# Designing a minibinder against Clostridium FliT

The target is the flagellar protein FliT from Clostridium: MLTLNKYLENFKDITVELTNKLKEEDYDAVDSLMEQRQNIIDNIDKLNYKKQDFTNICKELSLLEYNEELEKTIKEKRAVIKEELSKLVINKSANSSYNRKFYSNSVIFSKKI

The starting binder is: MSRRFKSREERLRELARRLAEIAIQLFQFYVIKQIASGEYTEEQVARRLSSPDLARELIELLR

The two are predicted to dock like this:
């Protein structure tokens, strides 16, 4: 069992590394980093900690800024993916009506509400 | 057993899925931080974070 401070330090390091791997387009490394981030989040949920301690450590480590940089990077990659997929669809004469198998994402959708 | 020589479209859709999962984790962490700090309500957090919308937008690319 690690301390809250140590978990949040590790969370920062993994967040920075994940952002760097996305920018380097090293997508093979991304799955492992995502698992490590989730594991840290789950372990923090098991800790008893004071809200003030959580807030102070997040500020000391600049975790919001690192999370914002990661989100910005994801938005940039989304824009690239959207554009590239649009080019592929146009070249295929808009055959999109045949793509139905990915609707299982509804589980993720329901947890956002 | 990995797939070799995935199409460009398939690789792009896989990337979109990975990004959506990251966006969900960002939202989970931000909610935990805001609740623990007492600084914002859940409603205020939802308005300030685009991560749930980002995850939804990325999932739409899987279509």
């Amino acid at each position: 069992m690690l301390t809250l401070n140590k978990y949040l330090e590790n969370f920062k390091d993994i967040t920075v590394e994940l952002t760097n791997k996305l920018k380097e387009e090293d997508y093979d490394a991304v799955d492992s980093l995502m698992e490590q981030r989730q594991n840290i989040i789950d372990n923090i949920d098991k800790l008893n900690y004071k809200k003030q301690d959580f807030t102070n450590i997040c500020k000391e480590l600049s975790l919001l800024e690192y999370n914002e940089e990661l989100e910005k990077t994801i938005k940039e990659k989304r824009a690239v993916i959207k554009e590239e997929l649009s080019k592929l669809v146009i070249n295929k004469s808009a055959n999109s009506s045949y793509n139905r198998k990915f609707y299982s994402n509804s589980v993720i959708f329901s947890k956002k509400i | 057993m990995s797939r070799r020589f995935k199409s460009r479209e398939e690789r792009l859709r896989e990337l979109a899925r990975r990004l959506a999962e990251i966006a969900i984790q960002l939202f989970q962490f931000y909610v935990i931080k805001q609740i623990a700090s007492g600084e914002y309500t859940e409603e205020q957090v939802a308005r300030r974070l685009s991560s749930p919308d980002l995850a939804r937008e990325l999932i739409e690319l899987l279509r």

All structures and binding effects here are computed predictions, which only experiments could confirm.

## Side chains along both binder helices

How should Glu21→Ile/Glu39→Gly/Ser50→Arg bind compared with the starting design? Better, by prediction, so it becomes the current lead. Binder position 21 still rests against target Met34, which plausibly prefers a nonpolar neighbour. In the binder's loop, position 39 has no lasting partner either way, while position 50 gives up hydrogen bonds to target Glu71 and Lys75. No single mutation can claim the credit.

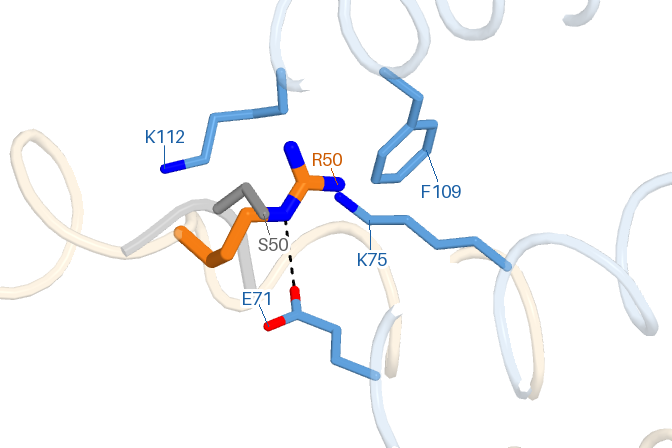
Ser50→Arg near target Glu71 and Lys75, with the old side chain gray, the new one orange and target residues blue. Only one of the repeated predictions is pictured each time, with dashes for its possible hydrogen bonds; the text follows the consensus of the predictions, so the two can differ.

Is Lys33→Glu a gain, a loss or a wash? A predicted gain, and it is kept. On the binder's first helix, the lysine touches target Phe54; the glutamate reaches target Leu64 as well. No salt bridge appears, so a better fit of its carbon stem may be the reason.

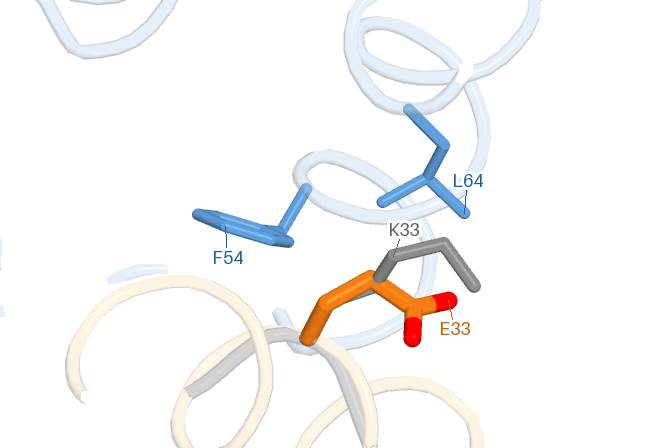
Lys33→Glu beside target Phe54 and Leu64.

What impact does Leu12→Gln/Leu19→Met have? Negligible, as modelled, and the current lead stays. Binder Met19 meets target Leu22, Ile74 and Lys77 just as leucine does, in keeping with their similar size and greasiness. Binder Gln12 lets go of target Ile81 but remains against target Glu84 and Leu85.

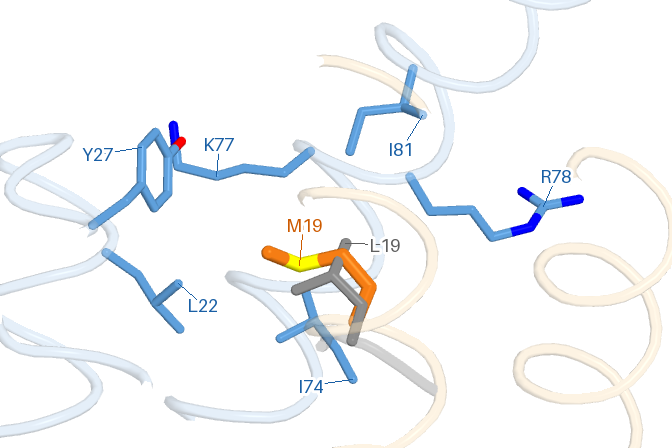
Leu19→Met among target Leu22, Ile74 and Lys77.

Where does Phe29→Leu/Leu54→Trp stand against the current lead? Its expected binding is far worse, and it is dropped. Beforehand, binder Phe29 nestles among target Leu8, Phe11, Phe54, Cys58 and Leu63, and binder Leu54 lies against target Lys75. Afterwards the binder cannot be placed reliably, so there are no new contacts to read. An underfilled pocket at 29 or crowding at 54 could be responsible.

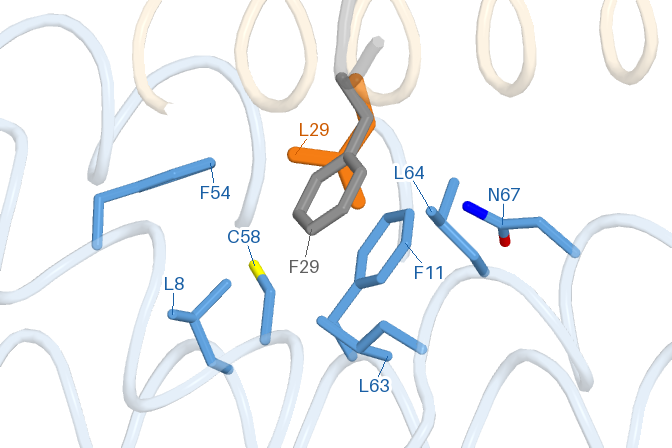
Phe29→Leu with target Leu8, Phe11, Phe54, Cys58 and Leu63.

## The charged rim and the loops

Does Arg13→Lys/Arg63→Ile gain, lose or break even? It is predicted to break even and is not kept. Binder position 13 loses its touch on target Leu85, apparently at little cost, and the binder's last residue has no stable partner in either form.

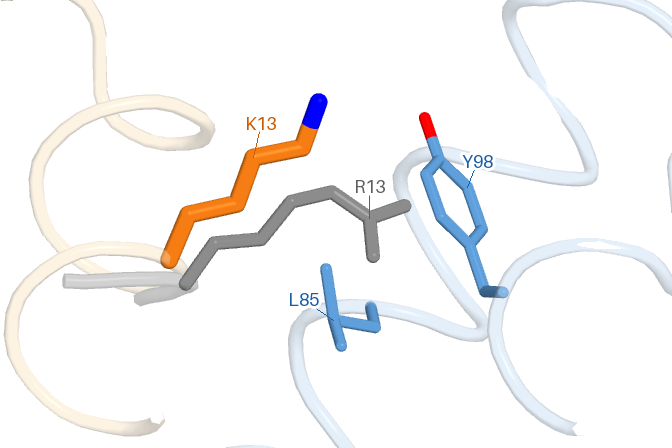
Arg13→Lys near target Leu85 and Tyr98.

How would you describe the effect of Arg48→Ser/Glu57→Gln? Positive, in the computation, and both second-helix mutations carry forward. Binder position 57 stays against target Arg78, trading a salt bridge for a hydrogen bond, so a charge seems unnecessary there. Position 48 makes no steady contact before or after. Elsewhere, binder Arg47 gains target Leu64, binder Phe29 loses target Leu8, and binder Glu43 nears the like-charged target Glu68. These mixed changes leave the cause open.

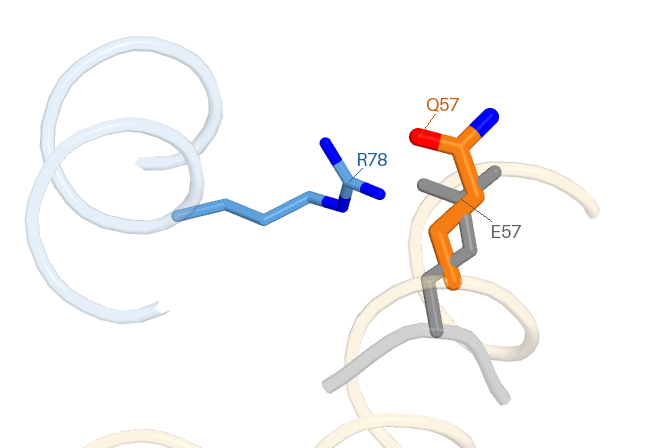
Glu57→Gln beside target Arg78.

What should we expect of Arg13→Lys/Ile35→Asp? Improved binding is predicted, making this the current lead. Binder Ile35 only grazes target Lys51, whereas aspartate forms a salt bridge with it. Binder Lys13 keeps its contact with target Leu85 this time. Since Arg13→Lys also appears in a neutral step, the new charge pair is the likelier cause, though it is never tested alone.

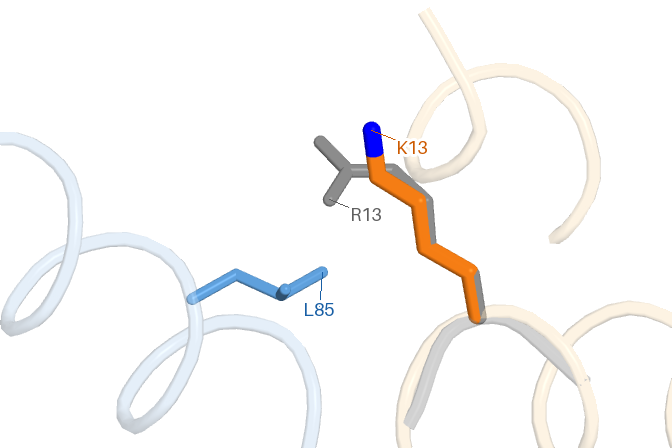
Arg13→Lys beside target Leu85.

Gain, loss or wash for Ala20→Gly/Glu43→Arg? A large predicted loss, so the pair is discarded. Replacing binder Glu43 removes an acid from beside target Glu68, but the arginine finds no steady partner. Binder position 20 has none either way, though glycine may loosen the first helix. Further along that helix, Ile32 loses target Ile44, and Asp35 loses its bridge to target Lys51.

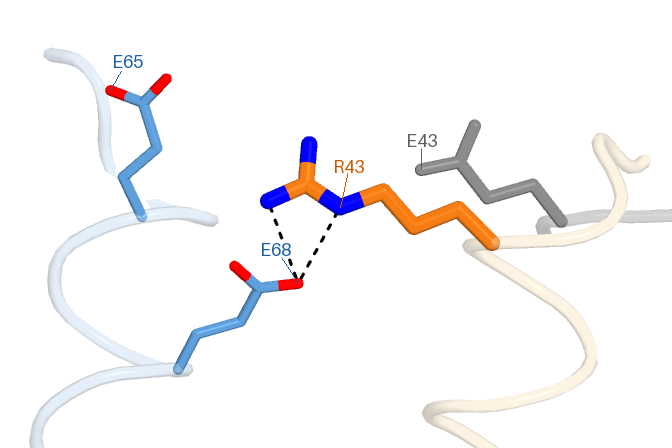
Glu43→Arg near target Glu65 and Glu68.

What does Ser7→Thr do to binding? Next to nothing, by prediction, and serine stays. This binder loop position does not engage the target with either small hydroxyl side chain.

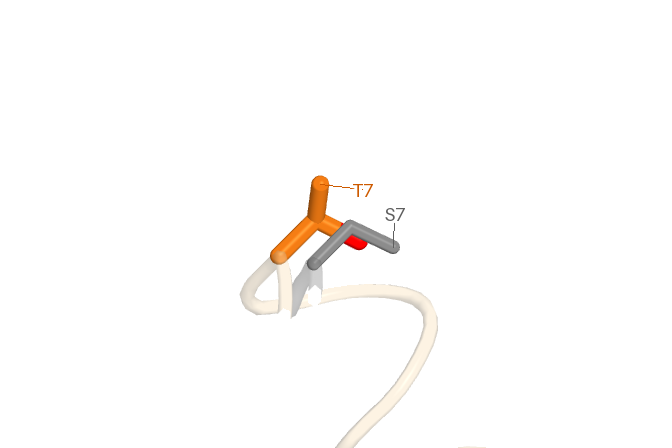
Ser7→Thr, with no target residue close enough to be drawn.

## The central helical face and its borders

How does Leu26→Arg/Tyr30→Gly/Ser48→Arg compare with the current lead? Modelled binding is severely impaired, and none of it is kept. Binder position 26 retains target Asn67 but loses target Glu71, despite now bearing the opposite charge. Binder Gly30 gives up the tyrosine's contacts with target Leu64 and Asn67, and binder Arg48 merely brushes that leucine. Lost packing and a less stable helix are both plausible causes.

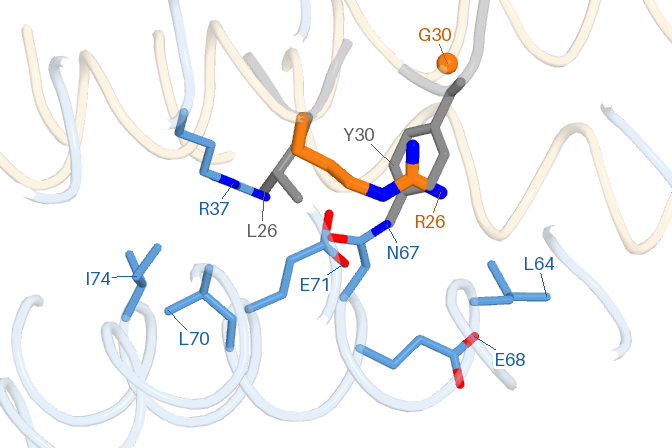
Leu26→Arg/Tyr30→Gly with target Leu64, Asn67 and Glu71.

Does Ile21→Arg help, hurt or neither? Neither, as computed, so isoleucine remains. Both binder side chains lie against target Met34, arginine presumably through its long carbon stem. The position evidently need not be strictly nonpolar.

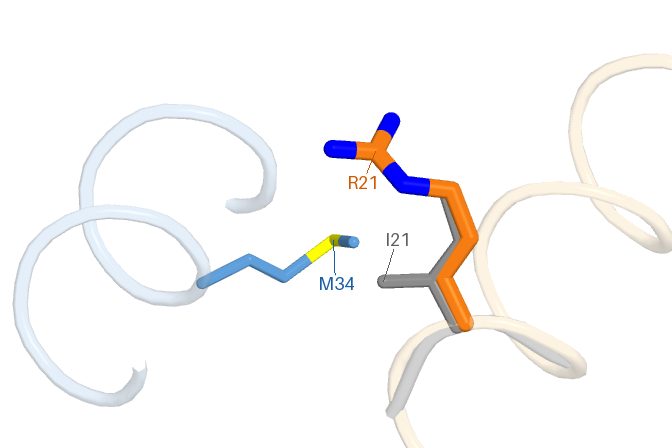
Ile21→Arg beside target Met34.

What is the impact of Leu19→Ala/Arg50→Glu? Negative, the prediction says, and the current lead holds. Binder Ala19 still reaches target Ile74 but no longer Leu22 or Lys77. In the current lead, binder Arg50 now bridges to target Glu71 while sitting near the like-charged target Lys75; glutamate reverses that attraction and repulsion. With the charges roughly traded, the gap at 19 is the more tempting explanation, though unproven.

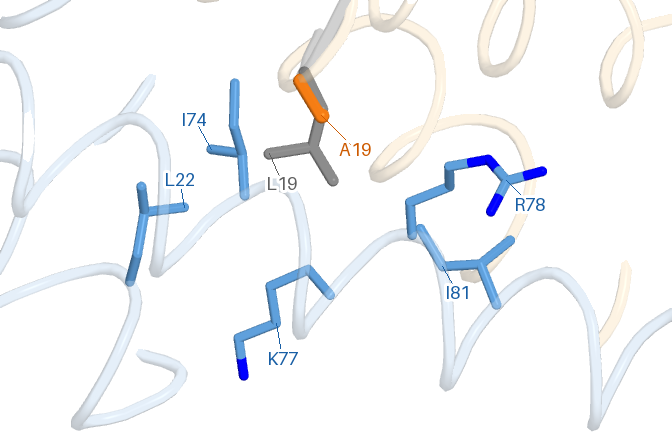
Leu19→Ala among target Leu22, Ile74 and Lys77.

How should Ile32→Leu/Gln57→Trp fare? Weaker binding is expected, and the pair is set aside. Binder Leu32 keeps target Phe54 but loses target Ile44, suggesting that branching matters even at equal size. Binder Trp57 leans on target Arg78 without the glutamine's hydrogen bond. Either loss could contribute.

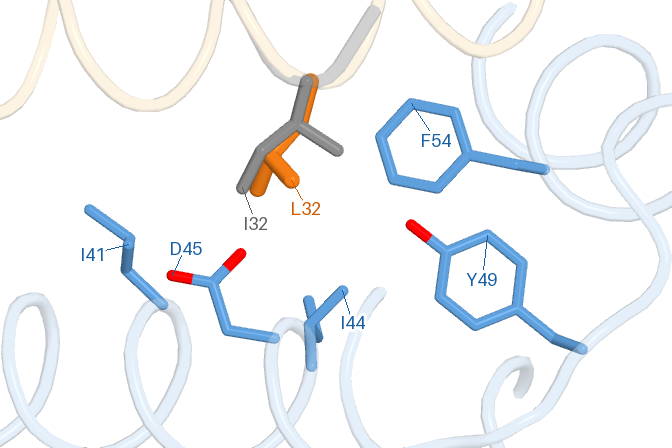
Ile32→Leu near target Ile44 and Phe54.

Is Tyr30→Gln/Leu54→Ile a gain, a loss or a wash? A predicted wash, leaving the current lead unchanged. Binder Gln30 loses target Asn67 and only skims target Leu64. Binder Ile54 keeps target Lys75 and exchanges target Ile74 for Glu71, while binder Phe29 regains target Leu8. The ring at 30 thus seems dispensable, so its removal alone probably does not explain the earlier step containing Gly30.

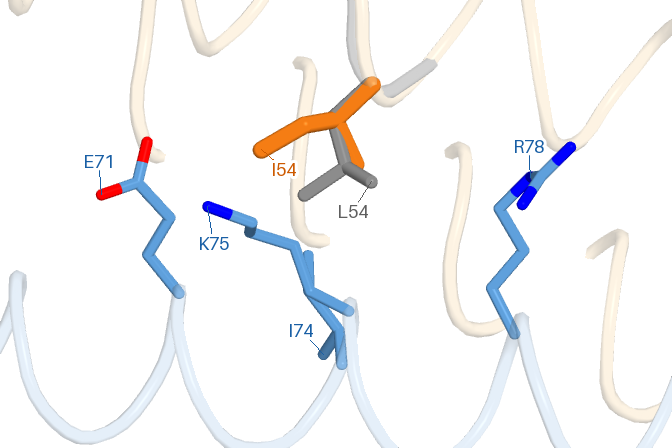
Leu54→Ile with target Glu71, Ile74 and Lys75.

How would you rate the effect of Arg50→Lys/Leu58→Asn? Strongly negative, as modelled, and neither is adopted. Binder Lys50 touches target Glu71 without the arginine's salt bridge. Binder Asn58 still meets target Arg78, but a short polar group probably covers that residue's carbon stem less well than leucine. Binder Leu19 also shifts from target Leu22 toward Arg78, hinting at a wider disturbance.

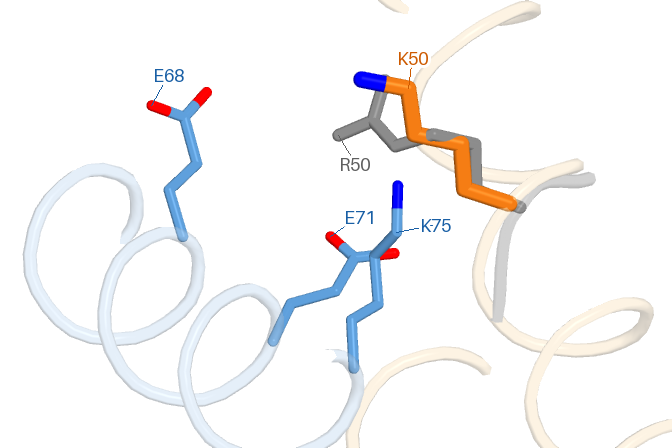
Arg50→Lys near target Glu68, Glu71 and Lys75.

Where does Ala23→Trp/Leu26→Arg land relative to the current lead? Far below it in predicted binding, so it is rejected. Binder Ala23 scarcely reaches target Ile74; tryptophan instead lies against target Glu71, which binder position 26 again loses. Binder Gln28 and Phe29 also part from target Ile41 and Cys58, respectively, so the added bulk may displace the helix. Both steps with Arg26 fare badly, although neither isolates it.

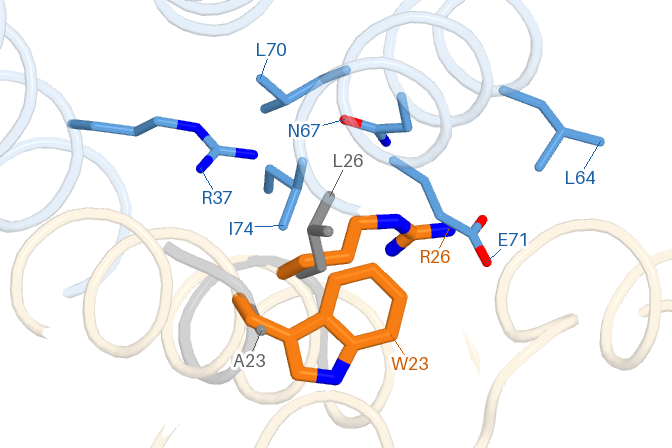
Ala23→Trp/Leu26→Arg with target Asn67, Glu71 and Ile74.

## The whole interface

The best design overall carries Arg13→Lys/Glu21→Ile/Lys33→Glu/Ile35→Asp/Glu39→Gly/Arg48→Ser/Ser50→Arg/Glu57→Gln. It is predicted to bind far better than the start, with a confidently modelled interface.

Its sequence is: MSRRFKSREERLKELARRLAIIAIQLFQFYVIEQDASGGYTEEQVARSLRSPDLARQLIELLR

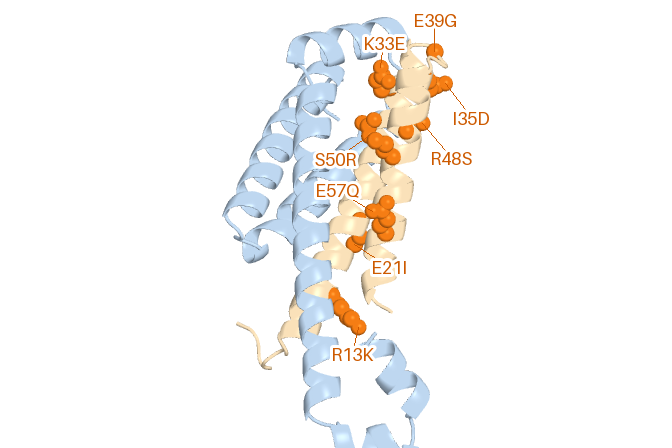
The final complex, with the target pale blue, the binder pale orange and side chains that differ from the start as orange spheres.

So what does FliT want from a binder? The predictions favor a nonpolar stripe along the first helix: an aromatic Phe29 against target Phe11, Phe54, Cys58 and Leu63, with Leu19, Leu26 and Ile32 alongside. Methionine also serves at 19. Binder Ile22, never varied, continues the stripe, and Leu54, Leu58 and Leu61 extend it onto the second helix.

Around this core they favor matched polar partners: binder Asp35 for target Lys51, binder Arg50 for target Glu71, and binder Gln57 for target Arg78. Glutamate over lysine at binder position 33 is the only gain traced to a single mutation. Binder positions 7, 12, 13, 21, 30 and 63 allow some variation.

The predictions disfavor shrinking binder residues 19 or 29, glycine within the first helix, arginine at 26, asparagine at 58, and tryptophan at 23, 54 or 57. Each of these warnings comes from combined mutations, so the individual blame remains an inference.